# A nanobody against YjhB, one interface position at a time

An arginine stands out on one strand of ADP-ribose pyrophosphatase YjhB, a NUDIX-family protein from Actinomycetospora and the target here. Acidic side chains of the starting nanobody gather around it. Nothing here is measured in a laboratory: all structures and effects on binding are computed predictions.

The target, possibly one domain of the full protein: MPTIRLRVAVALTRETDHGPEVLVFDHRDHPEAGTQLPGGGVDPSESLEAAAHREVLEETGLTGIAVGARIAVHHRPTAEGAPRHTVLVRASTTETRDRWQYTVEGEGDDRGLVYLCRFVPLPAQVGFHHVPRPAHANGTVSPAENRS

The starting nanobody: QVQLVESGGGSVQAGGSLRLSCAASGNTIFLLLMGWFRQGPGKEREGVASIQRTDGSTYYTDSVKGRFTISQDNAKNTIYLQMNSLKPEDTAMYFCAGRFDLGGGYLDPEEYDYWGRGTQVTVSS

Here is the predicted structure of the unmutated complex.
Amino acid sequence: MPTIRLRVAVALTRETDHGPEVLVFDHRDHPEAGTQLPGGGVDPSESLEAAAHREVLEETGLTGIAVGARIAVHHRPTAEGAPRHTVLVRASTTETRDRWQYTVEGEGDDRGLVYLCRFVPLPAQVGFHHVPRPAHANGTVSPAENRS
Amino acid sequence: QVQLVESGGGSVQAGGSLRLSCAASGNTIFLLLMGWFRQGPGKEREGVASIQRTDGSTYYTDSVKGRFTISQDNAKNTIYLQMNSLKPEDTAMYFCAGRFDLGGGYLDPEEYDYWGRGTQVTVSS
């Protein structure tokens, strides 16, 4: 079996008077890279929760986030065809700034890039799903749903 | 699970208009980028239009600019494709797609995780 790459994507939300918002960022110097959620590779021996805290800190400067449930797991191979799982994790913050600039820290290839962080409204929600168990290698994992 | 259901396809003469709809259901709160793709006979699937559902930013392939408009109704969890001035070369199966990641590749089918079954659009001369 090829080595599976594990990544986290963090849906970091806050509550506002006009509904929930999620933290995204743009690259100041590379706008063609598009708007992104915080996230990255999960290090060996690192839990998903620890990776979520680390990536948010390194890419946005935020601390004290509350990491919640896994929302979804997607299997999307790398461009070279290697297996990769990306876990979307819900988290929450009490951050009150609407936007700020942050110079990326840590040891990754993006160190020193400038991210333009901002909160944007979440789309209207139709229903909820439980996160299904991950499929075995090379499978696709679909979320389960149970409305509340 | 996320389900995407397209509707509004059909047959029209060149110069006509159609409006496609894609209703999303299930765990859709973080389905932040959605778009329309199409596959004509003997061709590979290609991006047509996409929308960032958080801020309304839109992206179009060059061949449809000025003729097609993507839009959203977040209260209904639905995106639309208004297709005007249709041409025979627009004939294709049209697919709705979505992803939770907002990164680049807004019109690249390889970057989308969820797909509808498609709706046929046929434009006759």

Numbering runs sequentially along each chain rather than by an antibody scheme. The arginine is target Arg76, which forms salt bridges with the binder's Asp101, Glu111 and Asp113. Replacements are always in the binder, within its loops CDR1, CDR2 and CDR3. Each variant is built from and compared with the parent, the best design so far.

## CDR3 at the target's Thr35 and His74

What do Gly103Ser and Tyr114Arg do in CDR3? Together they are predicted to impair binding. In the parent, Gly103 shares a backbone hydrogen bond with target Thr35, while Tyr114 rests against target His74 and hydrogen-bonds to it. Serine restricts the backbone and arginine removes an aromatic ring, but the variant cannot be placed reliably enough to tell which matters.

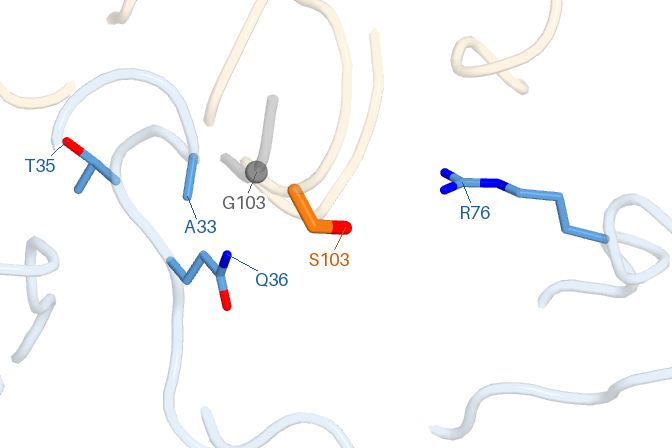
Gly103Ser, overlaid on the parent's pose near target Ala33, Thr35, Gln36 and Arg76, with the old side chain gray, the new one orange and target residues blue. Here and below, any dashes link polar atoms that lie close in one sampled model; some don't hold up in repeat predictions, and the text doesn't count them.

How does CDR3 respond to Leu102Asn with Gly104Thr? The pair is predicted to destabilize the complex. Leu102 lies against target Thr35, and Gly104 bonds backbone to backbone with target Ala33. The variant has no dependable placement. Lost nonpolar surface or a branched side chain in place of glycine could be responsible.

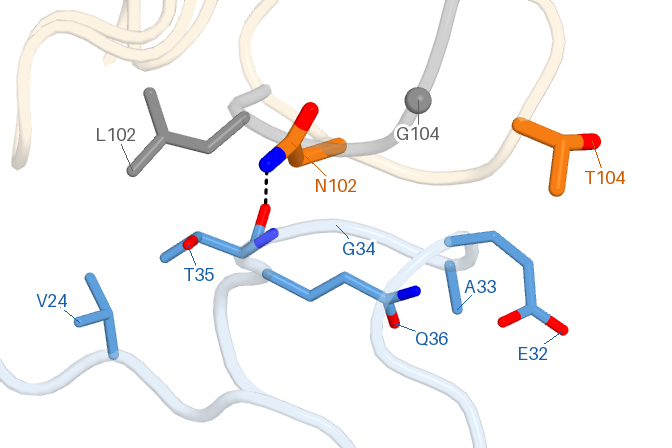
Leu102Asn and Gly104Thr beside target Val24, Ala33, Thr35 and Gln36.

What follows from Asn27Ile in CDR1 and Tyr114Trp in CDR3? Binding is predicted to be impaired. Asn27 only grazes target Ile71, whereas Tyr114 meets target His74 with both packing and a hydrogen bond. Tryptophan is bulkier and lacks the hydroxyl, though the variant's uncertain placement leaves the cause open.

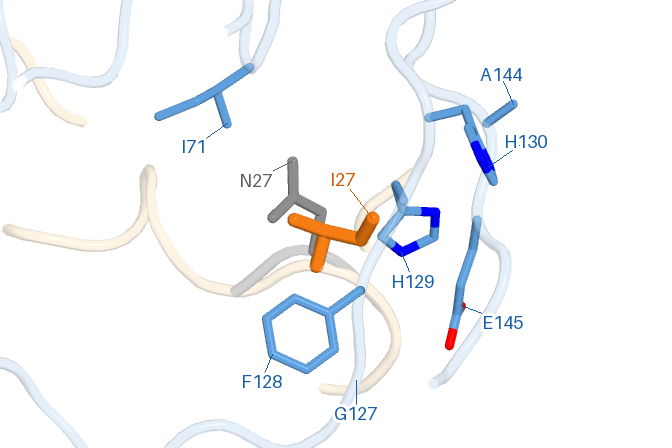
Asn27Ile, overlaid on the parent's pose near target Ile71, Phe128 and His130.

And Leu102Arg with Asp113Glu, both in CDR3? This variant is predicted to destabilize the complex, and it finds no convincing arrangement on the target. Arginine puts a charge where leucine meets target Thr35. Glutamate keeps the charge of Asp113, but its extra length may not suit the contacts with target His74 and Arg76.

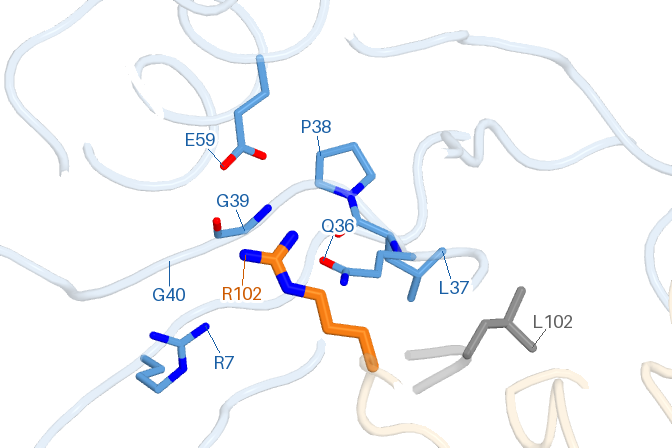
Leu102Arg with target Arg7, Gln36, Leu37 and Glu59.

## The target's valines and the surface facing CDR1

What does Thr54Leu alone do in CDR2? It is predicted to improve binding, and the variant becomes the parent. Threonine touches target Val120, while leucine reaches target Val22 as the binder repositions. A nonpolar side chain plausibly suits these strand valines better. The move also takes binder Arg99 away from the like charge of target Arg76, although Gly103 loses its bond to target Thr35.

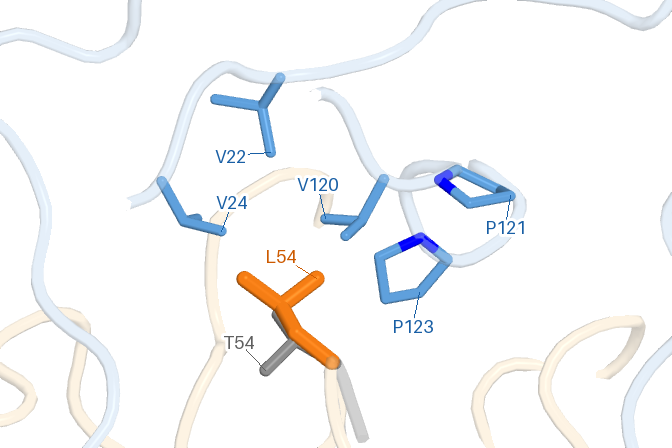
Thr54Leu near target Val22, Val120 and Pro123, with the old binder overlaid on the new pose.

How do Asp55Tyr in CDR2 and Leu102Lys in CDR3 fare? They are predicted to impair binding severely. In this parent, Asp55 just brushes target Thr35 and Arg118, and Leu102 lightly touches target Thr35 and Gln36. Such faint contacts do not explain so large a loss, and the variant has no trustworthy placement to inspect.

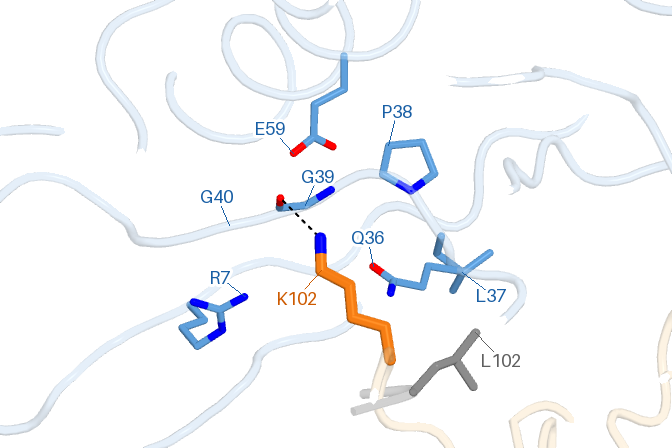
Leu102Lys with target Arg7, Gln36, Leu37 and Glu59.

What comes of Ile29Glu in CDR1 with Gly104Ala in CDR3? The pair is predicted to stabilize the complex, and both are carried forward. Neither position holds a lasting contact in the parent. In the adjusted pose, Glu29 forms a salt bridge with target Arg90 and a hydrogen bond with target His130. Ala104 nestles against target Ala33 and bonds to its backbone. Binder Phe30 and Arg53 also reach target Val22 and Val126, respectively. Charge pairing and a snug methyl group may both help.

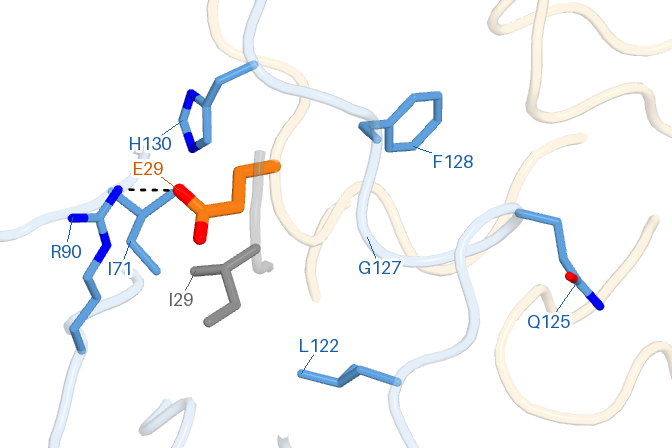
Ile29Glu among target Ile71, Arg90, Gln125 and His130.

What about Arg53Leu in CDR2 with Leu102Phe in CDR3? The complex is predicted to be strongly destabilized. Arg53 leans on target Val126 and Leu102 on target Thr35, but the variant cannot be positioned with confidence. Both new side chains are nonpolar, so hydrophobicity alone seems insufficient, and shape may matter.

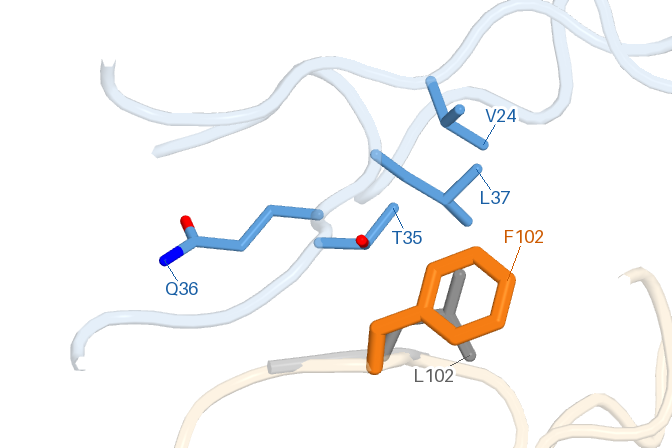
Leu102Phe beside target Val24, Thr35, Gln36 and Leu37.

What happens with Thr28His in CDR1 and Gly103Ser in CDR3? They are predicted to impair binding greatly. Position 28 has no stable contact with either side chain. Gly103, bonded again to target Thr35 in this parent, gives way to a serine that merely skims target Arg76. As the binder moves, Ala104 loses its hold on target Ala33. This suggests that the turn needs glycine's flexibility, although serine is never tried alone.

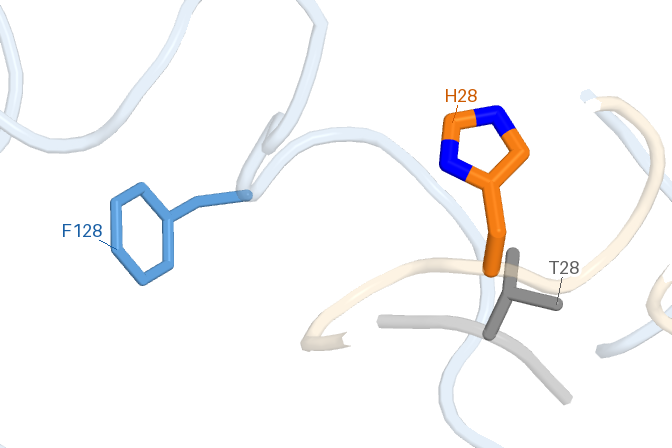
Thr28His near target Phe128.

How does Arg53Pro in CDR2 combine with Tyr114Met in CDR3? A large destabilization of the complex is predicted, with no reliable binding arrangement. The replacements remove the side chains that meet target Val126 and His74, respectively. Proline may also distort CDR2, and methionine offers no flat ring to the histidine.

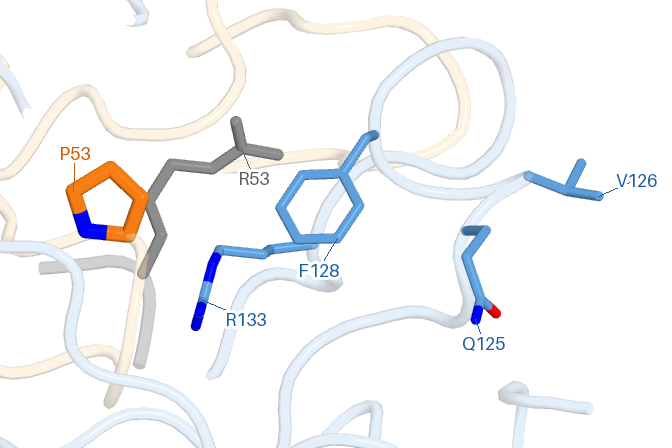
Arg53Pro with target Gln125, Val126, Phe128 and Arg133.

What does Leu31Thr alone do in CDR1? It is predicted to impair binding. Neither leucine nor threonine keeps a contact with the target, yet the binder shifts. Neighboring Phe30 leaves target Ala11, Val22 and Leu122 for Ala72 and His74, and a new bond from Thr28 to the backbone of target Gln125 does not compensate. Leu31 probably acts indirectly, supporting the loop that presents Phe30.

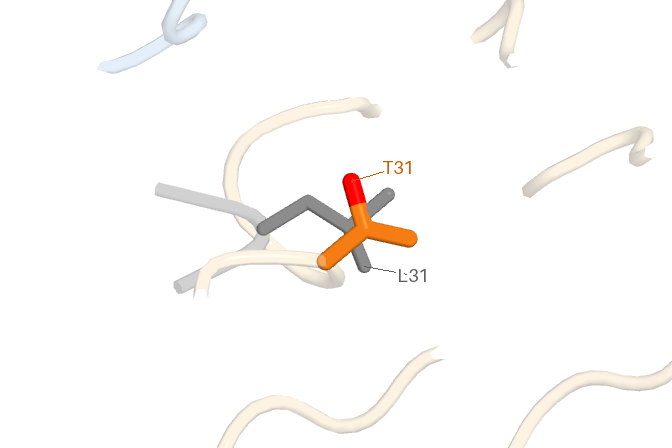
Leu31Thr, with the old binder overlaid on the new pose and no target residue close enough to draw.

## The strand face around the target's His74

What results from Leu54Val in CDR2 and Asp113Arg in CDR3? The variant is predicted to improve binding and takes over as parent. Valine trades leucine's contact with target Val22 for Val120 and Pro123, still a nonpolar setting. Arg113 gives up aspartate's salt bridge to target Arg76 and hydrogen bond to His74, but stays against His74 and bonds to the backbone of target Val73. The binder resettles, bringing Phe30 against target Thr13 and Arg90. Credit cannot be divided, but that salt bridge appears dispensable.

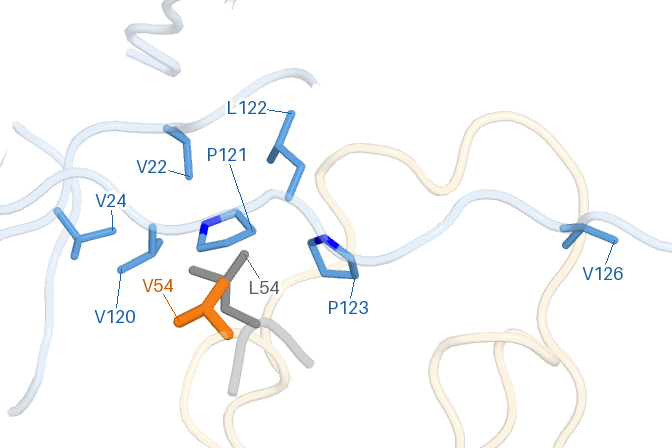
Leu54Val among target Val22, Val120, Pro123 and Val126.

What is the effect of Glu29Pro in CDR1 with Tyr114Leu in CDR3? Binding is predicted to be badly impaired, and the variant's position is unresolved. Proline cannot keep the salt bridge to target Arg90 and constrains the backbone beside Phe30. Tyr114 now only brushes target Ala72, which makes position 29 the likelier cause, though the tyrosine may support its own loop.

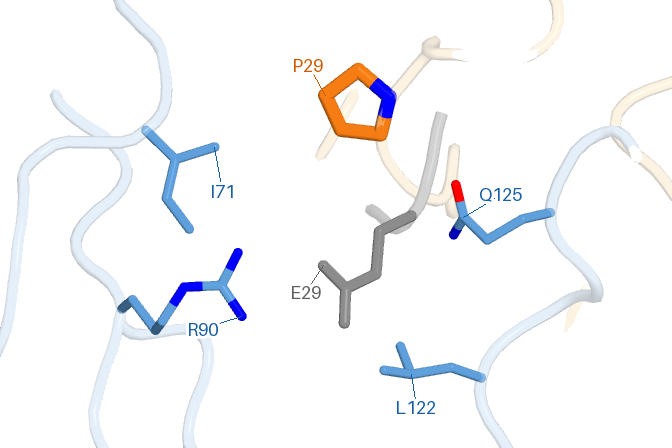
Glu29Pro, overlaid on the parent's pose near target Ile71, Arg90, Leu122 and Gln125.

How do Phe100His and Arg113Trp behave together in CDR3? They are predicted to stabilize the complex, and both pass into the parent. Phe100 covers target Ala72, Val73, His74 and Leu88, whereas His100 keeps only Leu88. Trp113 loses arginine's bond to target Val73 but spreads over all of that surface, plus target Thr86. With the binder realigned, Tyr112 gains a backbone hydrogen bond to target His74. The broad indole ring seems to inherit phenylalanine's role on these strands.

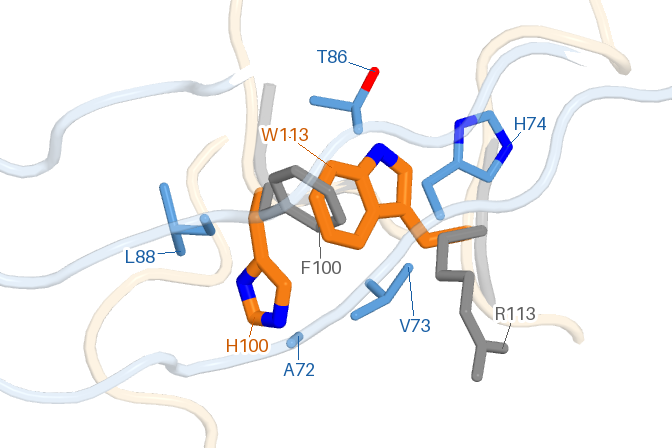
Phe100His and Arg113Trp against target Ala72, Val73, His74, Thr86 and Leu88, with the old binder overlaid on the new pose.

What do Glu29Asn in CDR1 and Trp113Asp in CDR3 bring? They are predicted to destabilize the complex sharply. Asn29 still touches target Gln125 but loses the hydrogen bond to it and the salt bridge to target Arg90. Asp113 pairs with target Arg76 again, yet retains only His74 of the surface that tryptophan covers. The binder slides, and Glu110 and Tyr112 lose their backbone bonds to target His74. The restored charge pair apparently cannot offset these combined losses.

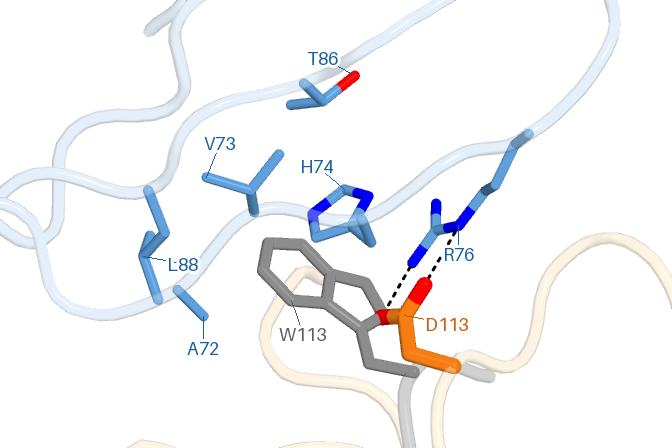
Trp113Asp beside target Ala72, Val73, His74, Arg76, Thr86 and Leu88.

## Around the target's Gln36, Leu88 and Arg118

How does the design take Asp55Ser in CDR2 with Leu102Pro in CDR3? The pair is predicted to impair binding. Serine loses aspartate's marginal contact with target Arg118. Proline keeps leucine's contacts with target Thr35 and Gln36 and exchanges Val24 for Leu37. However, Gly103 and Ala104 lose their backbone bonds to target Thr35 and Ala33, perhaps because the rigid ring reshapes the turn.

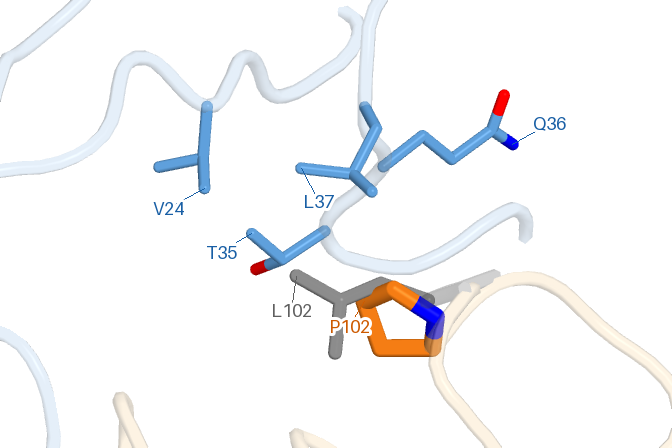
Leu102Pro beside target Val24, Thr35, Gln36 and Leu37.

What does His100Leu alone do in CDR3? It is predicted to leave binding essentially unchanged, so the parent keeps histidine. Both side chains rest on target Leu88, although binder Leu32 loses touch with target Leu37. With Trp113 present, position 100 seems to need no particular ring or polar group.

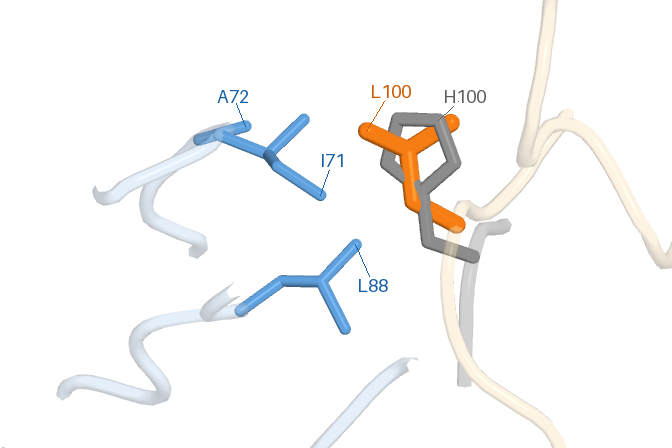
His100Leu near target Ile71, Ala72 and Leu88.

What do Asp55Ser and Tyr59Ala do in CDR2? The complex is predicted to be destabilized. The faint contact between Asp55 and target Arg118 disappears, and position 59 has no persistent contact before or after. The contacts explain little here. Weaker long-range attraction or lost support within the binder is possible.

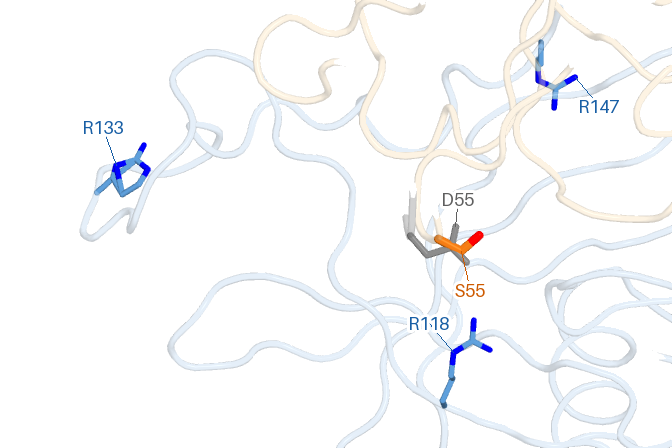
Asp55Ser with target Arg118, Arg133 and Arg147.

## The interface as a whole

The best design carries Ile29Glu, Thr54Val, Phe100His, Gly104Ala and Asp113Trp relative to the start. It is predicted to improve binding greatly over the starting nanobody, and its interface is modelled with confidence.

Its sequence: QVQLVESGGGSVQAGGSLRLSCAASGNTEFLLLMGWFRQGPGKEREGVASIQRVDGSTYYTDSVKGRFTISQDNAKNTIYLQMNSLKPEDTAMYFCAGRHDLGAGYLDPEEYWYWGRGTQVTVSS

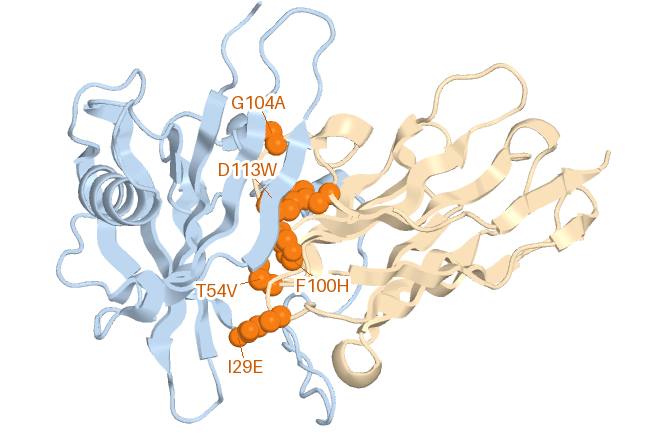
The whole final complex, with the target pale blue, the binder pale orange and side chains that differ from the start as orange spheres.

The predictions favor broad side chains on the target's strands. Binder Trp113 covers target Ala72, Val73, His74, Thr86 and Leu88, with histidine or leucine beside it at position 100. Binder Phe30 lies against target Ala11, Thr13, Ile71, Leu88, Arg90 and Leu122, apparently supported by Leu31. A nonpolar side chain at binder position 54 suits the patch around target Val120, while binder Leu32, Arg53 and Asn74 meet target Pro123.

They also favor acids facing the target's arginines: binder Glu29 for Arg90, Glu110 and Glu111 for Arg76, and Glu111 again for Arg84. Near target Ala33 and Thr35, they favor leucine at binder position 102, followed by glycine and alanine, whose backbones bond to the target.

In these models it is best to avoid threonine at binder position 31, and to avoid giving up Glu29 and Trp113 together. Every variant that replaces binder Arg53, Asp55, Leu102, Gly103 or Tyr114 is also predicted to impair binding. Those replacements all come in pairs, so they argue for caution at each position without assigning blame to any one.